# A nanobody against a Veillonella DUF3343 protein, variant by variant

A phenylalanine, with a leucine beside it, sat on a helix near the C terminus of the target, a DUF3343 domain-containing protein from Veillonella. The binder was a nanobody (VHH).

Target sequence: MDTLIMFTSYYFATKAETLFKEKGLVMKLIPTPPQLHHACGLCILLKRVDLGRALGYMRDNGISHSGVYSYGGSAKDCVKLSADELFGESLRG

Starting nanobody: QVQLVESGGGVVQPGRSLRLSCAASGFTLIIFRMGWYRQAPGKQRELVASIYVIGGYTNYADSVKGRFTISRDNSKNTMYLQMNSLKPEDTAVYYCATETISRDSLGTEKHWGQGTQVTVSS

Structure prediction before any mutation:
Amino acid sequence: MDTLIMFTSYYFATKAETLFKEKGLVMKLIPTPPQLHHACGLCILLKRVDLGRALGYMRDNGISHSGVYSYGGSAKDCVKLSADELFGESLRG
Amino acid sequence: QVQLVESGGGVVQPGRSLRLSCAASGFTLIIFRMGWYRQAPGKQRELVASIYVIGGYTNYADSVKGRFTISRDNSKNTMYLQMNSLKPEDTAVYYCATETISRDSLGTEKHWGQGTQVTVSS
């Protein structure tokens, strides 16, 4: 698991966890890494290949997020990812 | 400004097949999910099938499972709906939809095609 979804509130983080469990999506609800100065102390860790499904489930259920990050990278743990970095092939259409 | 062009609709007898196509163009947006929806007269538009760009996961309405197959050609940005064993109840306008993601916020937007008529006459 190498991808973090950050949330604007504890409510959205826990709602997302419940939803992903119901949908059978492999993930972990974890404490927000300390180097990420966020108001919400919870985020969801999952595989990059599952991010599209996760975002789709969240959209279908009105759950917002505050960004997506890499986790466990070589230099430092977390880097905020652009849509280009997450969906490279998708950019070309 | 995503442009969606559906094709492949028509009039067929029950038990026959049709293949719908949806060509997406006009890309400054990232597409993460594509789908087919249908709307019969006097009814709400309903999801028929969807496919995720990454991972290739598919979803189907119960009424079409085993009969319809959604697929995608990454090289052409084209989505297909193979509709087998068509029934009069499948008669509807079929809409292609794409869901795009914002580069900055990762927020999502949905875009619709014009629709293509499928009529299964008994």

Every structure and every effect on binding below was computed, not measured. Numbering runs sequentially along each chain and follows no antibody scheme. Each variant was built on, and compared with, the best design up to that point, called the reference.

## The three CDR loops

The variant with proline in place of Ile30, in the binder's CDR1, was predicted to bind less tightly than the start. Neither design could be placed reliably on the target, so no contact explained the loss. The start remained the reference.

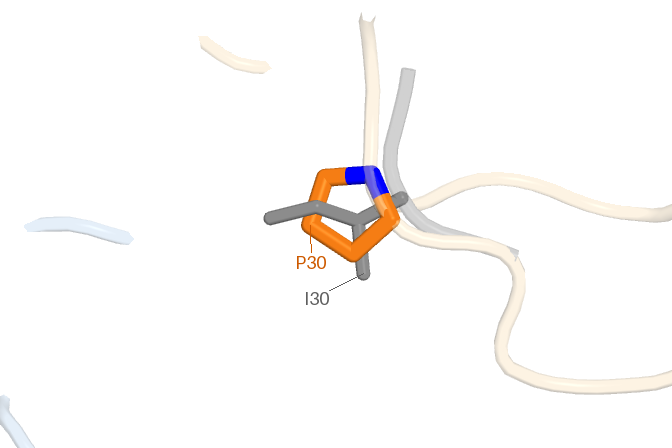
Proline in place of binder Ile30, with the old side chain gray and the new one orange; target residues, blue in close-ups, were too distant to draw. Dashes in these pictures mark polar contacts in a single prediction; some don't hold up in repeat predictions, and the text doesn't count them.

With leucine in place of Tyr52 in CDR2 and threonine in place of Arg103 in CDR3, the binder's modelled hold was weaker. Its position stayed uncertain, and neither mutation could be blamed alone. Both were dropped.

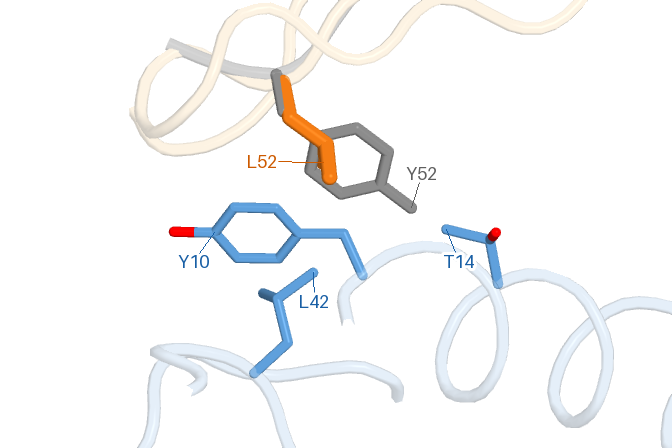
Leucine in place of binder Tyr52 near target Tyr10, Thr14 and Leu42, with the old binder overlaid on the new pose.

Aspartate in place of binder Arg103 brought a predicted gain in complex formation, and this variant became the reference. The nanobody now had a well-defined position, although Asp103 itself only grazed target Ala83. Removing a long, positive side chain may have let CDR3 settle, but so light a contact did not explain the gain.

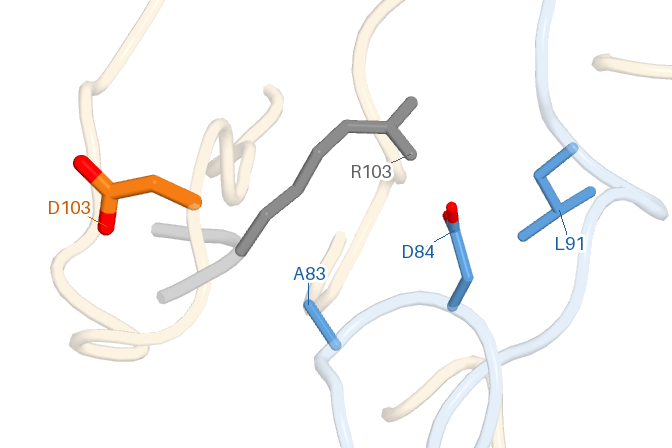
Aspartate in place of binder Arg103, with target Ala83, Asp84 and Leu91.

Predicted binding worsened sharply with glutamine in place of binder Ile30 and methionine in place of Tyr52. Ile30 had rested against target Ala83, Asp84 and Phe87, while Tyr52 covered Gly52, Arg53 and Gly56 on another target helix. Glycines leave a helix surface open to a flat ring, which methionine may have replaced poorly. The variant had no dependable placement, and either mutation could have been responsible.

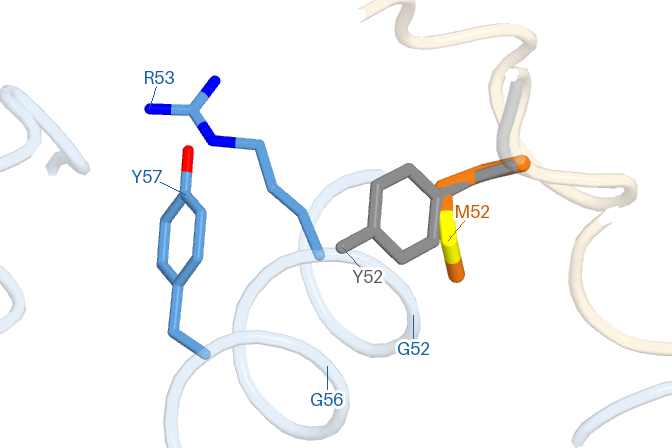
Methionine in place of binder Tyr52, overlaid on the reference pose beside target Gly52, Arg53, Gly56 and Tyr57.

The variant with lysine in place of Gly107 in CDR3 was expected to bind less tightly than the reference. Neither residue touched the target consistently, so the effect was probably indirect. Binder Asp104 lost its packing on target Ser82 and its hydrogen bond to the Ala83 backbone. Binder Asp103 gained a backbone hydrogen bond with Ala83 but came close to the like charge of target Asp84.

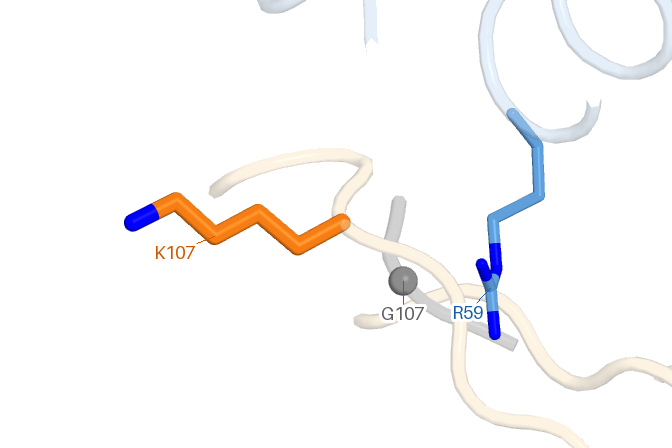
Lysine in place of binder Gly107, with target Arg59.

## Around target Phe87 and Leu91

With proline in place of Ile30 and valine in place of Ile31, the binder's computed hold was about the same, and the reference stayed. Pro30 met target Ala83, Asp84 and Phe87 as isoleucine had. Val31 kept the contact with target Leu91 and added a backbone hydrogen bond to Ser90. Smaller nonpolar residues seemed adequate here, amid mixed gains and losses elsewhere.

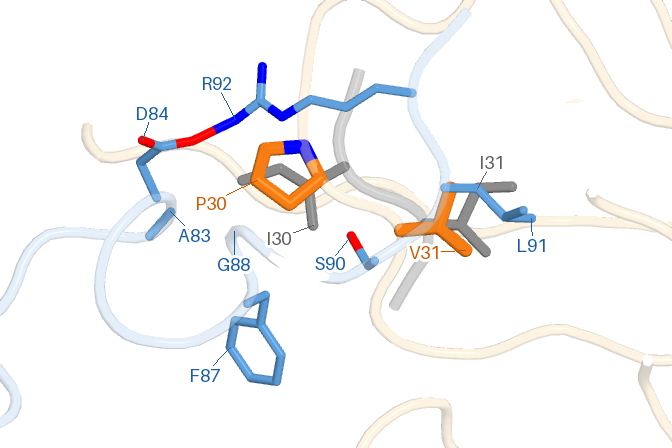
Proline and valine in place of binder Ile30 and Ile31, with target Ala83, Asp84, Phe87, Ser90 and Leu91.

Tyrosine in place of Val53 in CDR2, with threonine in place of Ser105 in CDR3, caused a large predicted loss. Val53 had leaned on target Leu91, while Ser105 only brushed target His65. The variant could not be positioned with confidence. Tyrosine may have been too bulky for the valine's space, though it was never tested alone.

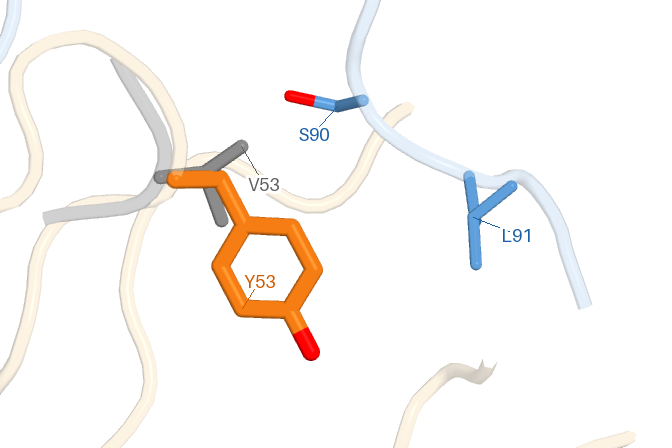
Tyrosine in place of binder Val53, with target Ser90 and Leu91.

Modelled binding held roughly level with asparagine in place of Phe32 in CDR1 and leucine in place of Ile101 in CDR3. Phe32 had touched target Gly52, Leu55, Gly56 and Phe87, whereas asparagine reached only Gly52, hydrogen bonding to its backbone. Leu101 kept isoleucine's contact with target Phe87 and added Leu55, perhaps making up for the missing ring. The pair was not carried forward.

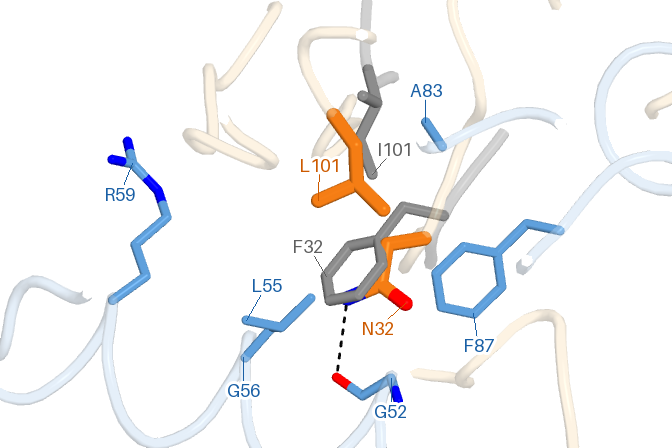
Asparagine and leucine in place of binder Phe32 and Ile101, with target Gly52, Leu55, Gly56 and Phe87.

## CDR3 and the target's charged residues

The variant with serine in place of binder Asp103 was predicted to bind less tightly. Where aspartate had hardly met the target, serine formed a backbone hydrogen bond with target Ala83 and a hydrogen bond to Asp84. However, binder Phe32 came away from target Gly52 and Gly56, and binder Asp104 from target Ser82. Those losses may have outweighed the new bonds.

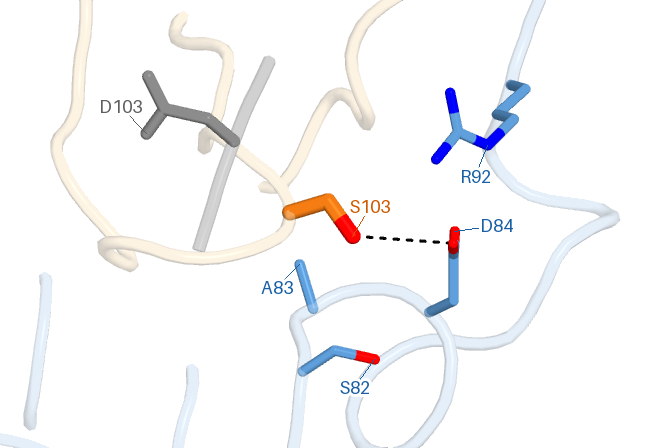
Serine in place of binder Asp103, with target Ser82, Ala83, Asp84 and Arg92.

With alanine in place of Arg33 in CDR1 and valine in place of Leu106 in CDR3, the binder's predicted hold was far weaker. Arg33 had formed a salt bridge with target Asp60, and Leu106 had nestled among target His65, Val68, Ala83 and Leu86. No reliable complex remained, plausibly because a charge pair was removed and a hydrophobic anchor shortened at once.

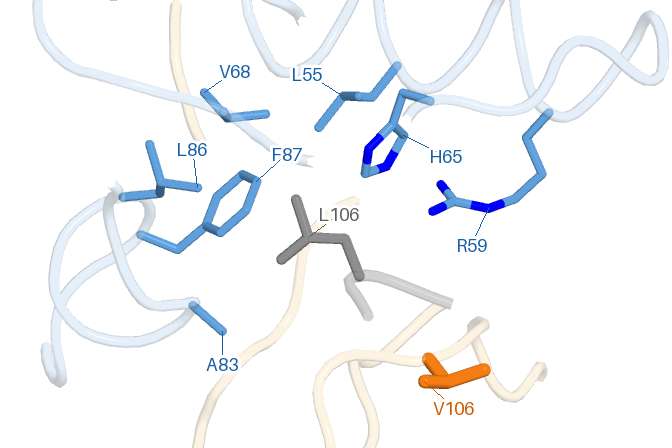
Valine in place of binder Leu106, overlaid on the reference pose among target His65, Val68, Ala83 and Leu86.

Tyrosine in place of binder Arg33, with phenylalanine in place of Asp103, meant a computed loss in complex formation. The salt bridge to target Asp60 disappeared, and Tyr33 found no lasting partner. The nanobody sat differently, with Phe103 against target Pro31, Pro33 and Pro34 instead of near Ala83, and its backbone hydrogen bonded to target Tyr71. This arrangement apparently did not compensate for the old one.

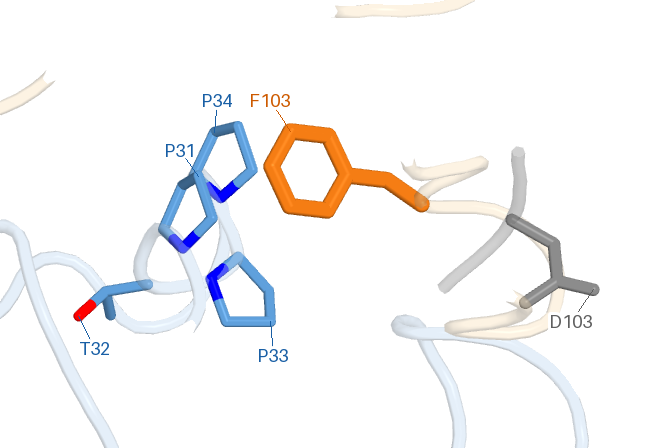
Phenylalanine in place of binder Asp103 near target Pro31, Thr32, Pro33 and Pro34, with the old binder overlaid on the new pose.

Predicted binding worsened with phenylalanine in place of binder Leu106. The ring kept leucine's partners and also reached target Leu55, Leu81 and Ser82. Yet binder Tyr52 lost touch with target Gly56, and binder Asp104 lost its hydrogen bond to target Ala83. The extra bulk may have disturbed the fit elsewhere.

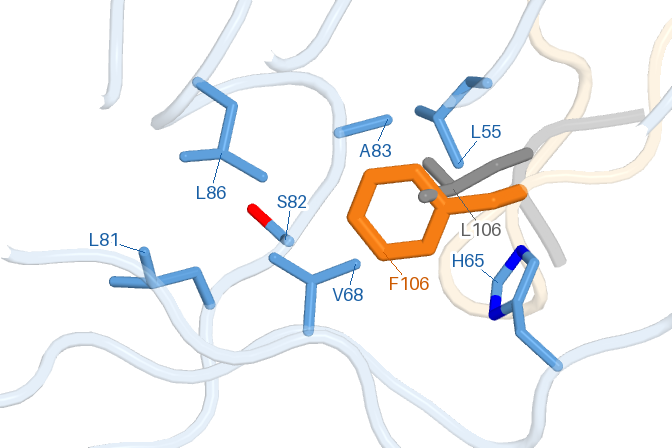
Phenylalanine in place of binder Leu106, with target Leu55, His65, Val68, Leu81 and Leu86.

The variant with methionine in place of Ile101 and serine in place of Thr108, both in CDR3, was expected to bind far less tightly. Ile101 had pressed on target Phe87, and Thr108 had both packed against and hydrogen bonded to target Arg59. The binding mode became uncertain. Losing two beta-branched residues may have loosened the loop, but their separate effects were unknown.

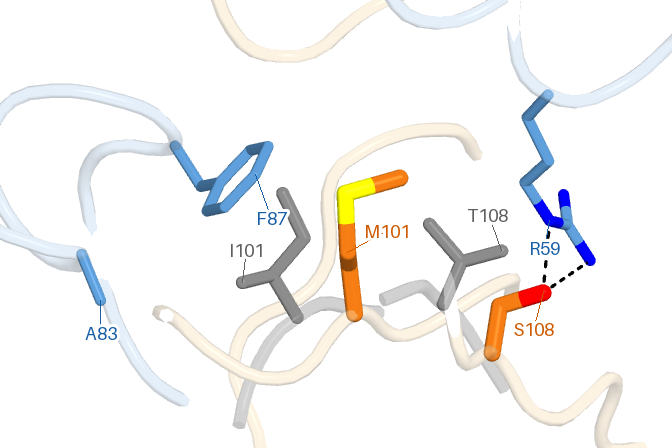
Methionine and serine in place of binder Ile101 and Thr108, with target Arg59, Ala83 and Phe87.

## The target's Val68 patch and its flanking helices

With leucine in place of Ser105, the binder's modelled hold was stronger, and Leu105 joined Asp103 in the reference. Serine had only skimmed target His65. Leucine made a backbone hydrogen bond to it and lay against target Val68, Ala83 and Leu86, a nonpolar patch that probably suited an aliphatic side chain better than a small hydroxyl. Binder Val53 and Ile54 also gained contacts with target Phe87 and Leu86, respectively, although binder Thr28 and Asp104 lost hydrogen bonds.

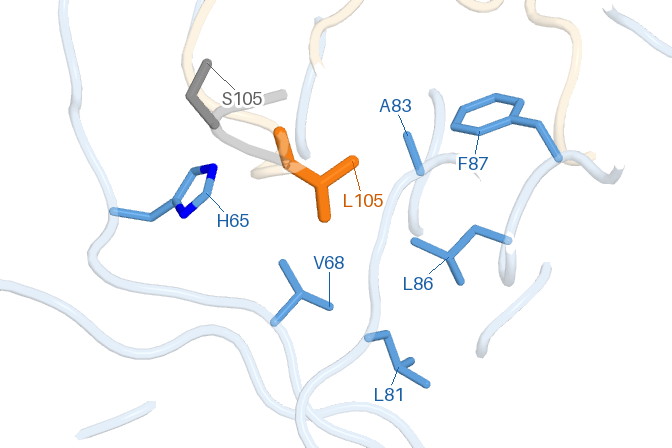
Leucine in place of binder Ser105, with target His65, Val68, Ala83 and Leu86.

Glutamate in place of binder Tyr52 produced a large predicted loss. The ring's contacts with target Gly52, Arg53 and Gly56 gave way to a complex with no clear geometry. Although glutamate could in principle pair with Arg53, this surface seemed to need broad, flat packing. Nearby target Asp60 may also have repelled the new charge.

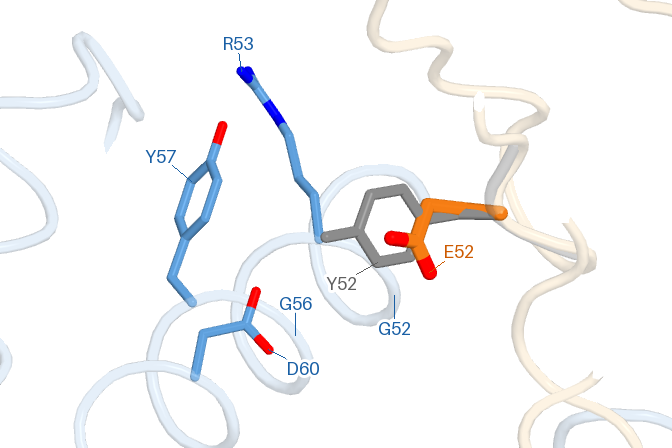
Glutamate in place of binder Tyr52, overlaid on the reference pose beside target Gly52, Arg53, Gly56 and Asp60.

Computed binding held about steady with proline in place of binder Ile31, and the reference was kept. Isoleucine had made only glancing contact with target Phe87 and Leu91, and proline settled against Leu91. Like the earlier valine, this suggested a tolerant position at the edge of the interface.

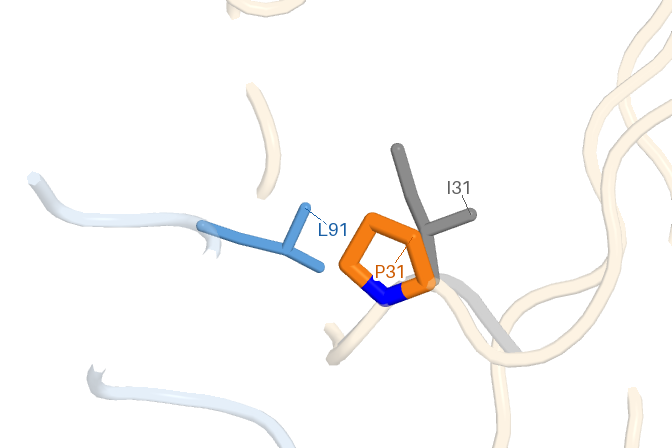
Proline in place of binder Ile31, with target Leu91.

The variant with proline in place of binder Ile30 and lysine in place of Gly107 was predicted to bind more tightly, and it became the reference. Pro30 kept target Ala83 and Phe87 but gave up Asp84, position 107 still had no consistent partner, and binder Asp103 drew near the like charge of Asp84. These contacts did not explain the gain. Each mutation alone had hurt an earlier reference, so their effect probably depended on each other or on the surrounding sequence.

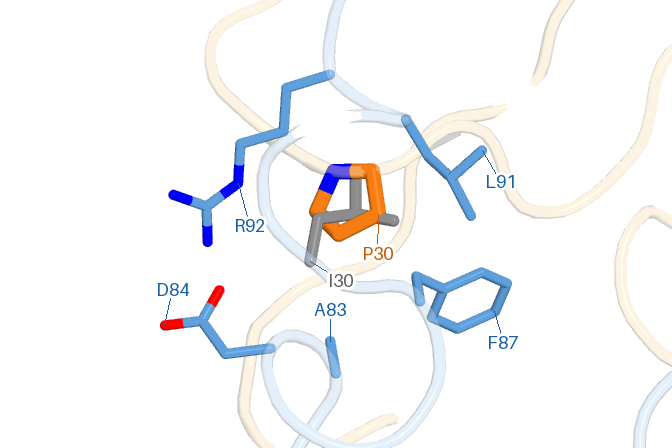
Proline in place of binder Ile30, with target Ala83, Asp84 and Phe87.

Predicted binding worsened greatly with proline in place of binder Leu105 and asparagine in place of Leu106. Leu105 had covered the target's Val68 patch, and both leucines had engaged target His65, but neither replacement kept a stable contact. Binder Val53 and Ile54 also left target Phe87 and Leu86. A new salt bridge from binder Glu99 to target Arg59 apparently could not offset the lost nonpolar packing.

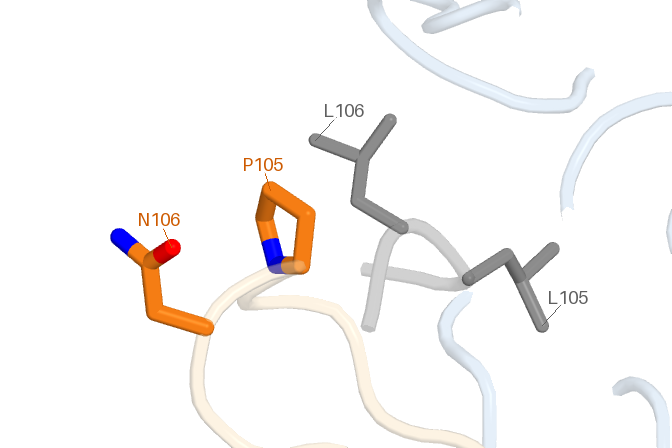
Proline and asparagine in place of binder Leu105 and Leu106, with the old binder overlaid on the new pose and no target residue near enough to draw.

## The whole interface

The best design carried Pro30, Asp103, Leu105 and Lys107, and its predicted binding was far better than that of the start.

Final nanobody: QVQLVESGGGVVQPGRSLRLSCAASGFTLPIFRMGWYRQAPGKQRELVASIYVIGGYTNYADSVKGRFTISRDNSKNTMYLQMNSLKPEDTAVYYCATETISDDLLKTEKHWGQGTQVTVSS

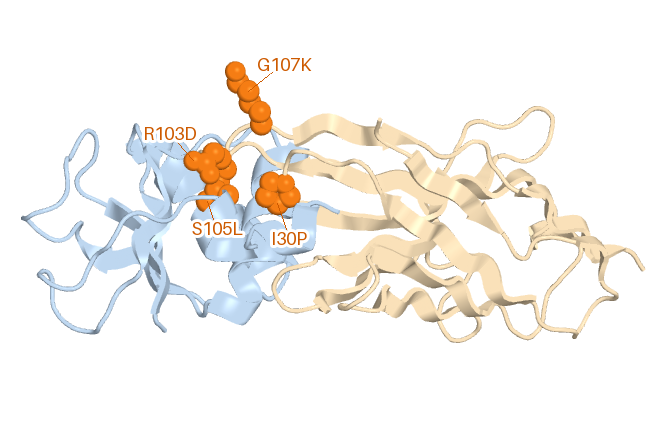
The final complex, with the target pale blue, the binder pale orange and the side chains that differ from the start as orange spheres.

The predictions favored a binder that surrounded target Phe87 with nonpolar side chains, here Pro30, Phe32, Val53, Ile54 and Ile101. They also favored leucine at binder position 105, against target Val68, Ala83 and Leu86, and a tyrosine ring at binder position 52, over target Gly52 and Gly56. Polar contacts completed the site: binder Arg33 paired with target Asp60, and binder Thr108 hydrogen bonded to target Arg59. At binder position 103, aspartate was preferred to arginine or serine, even though it ended up near target Asp84.

The predictions disfavored glutamate at binder position 52 and phenylalanine at 106. Paired mutations that removed binder Arg33, enlarged Val53, replaced Ile101 and Thr108, or stripped out Leu105 and Leu106 also fared poorly, though the blame within each pair was unresolved. Binder position 31 tolerated small nonpolar residues, while Pro30 and Lys107 were favored only together, in a binder that already had Asp103 and Leu105.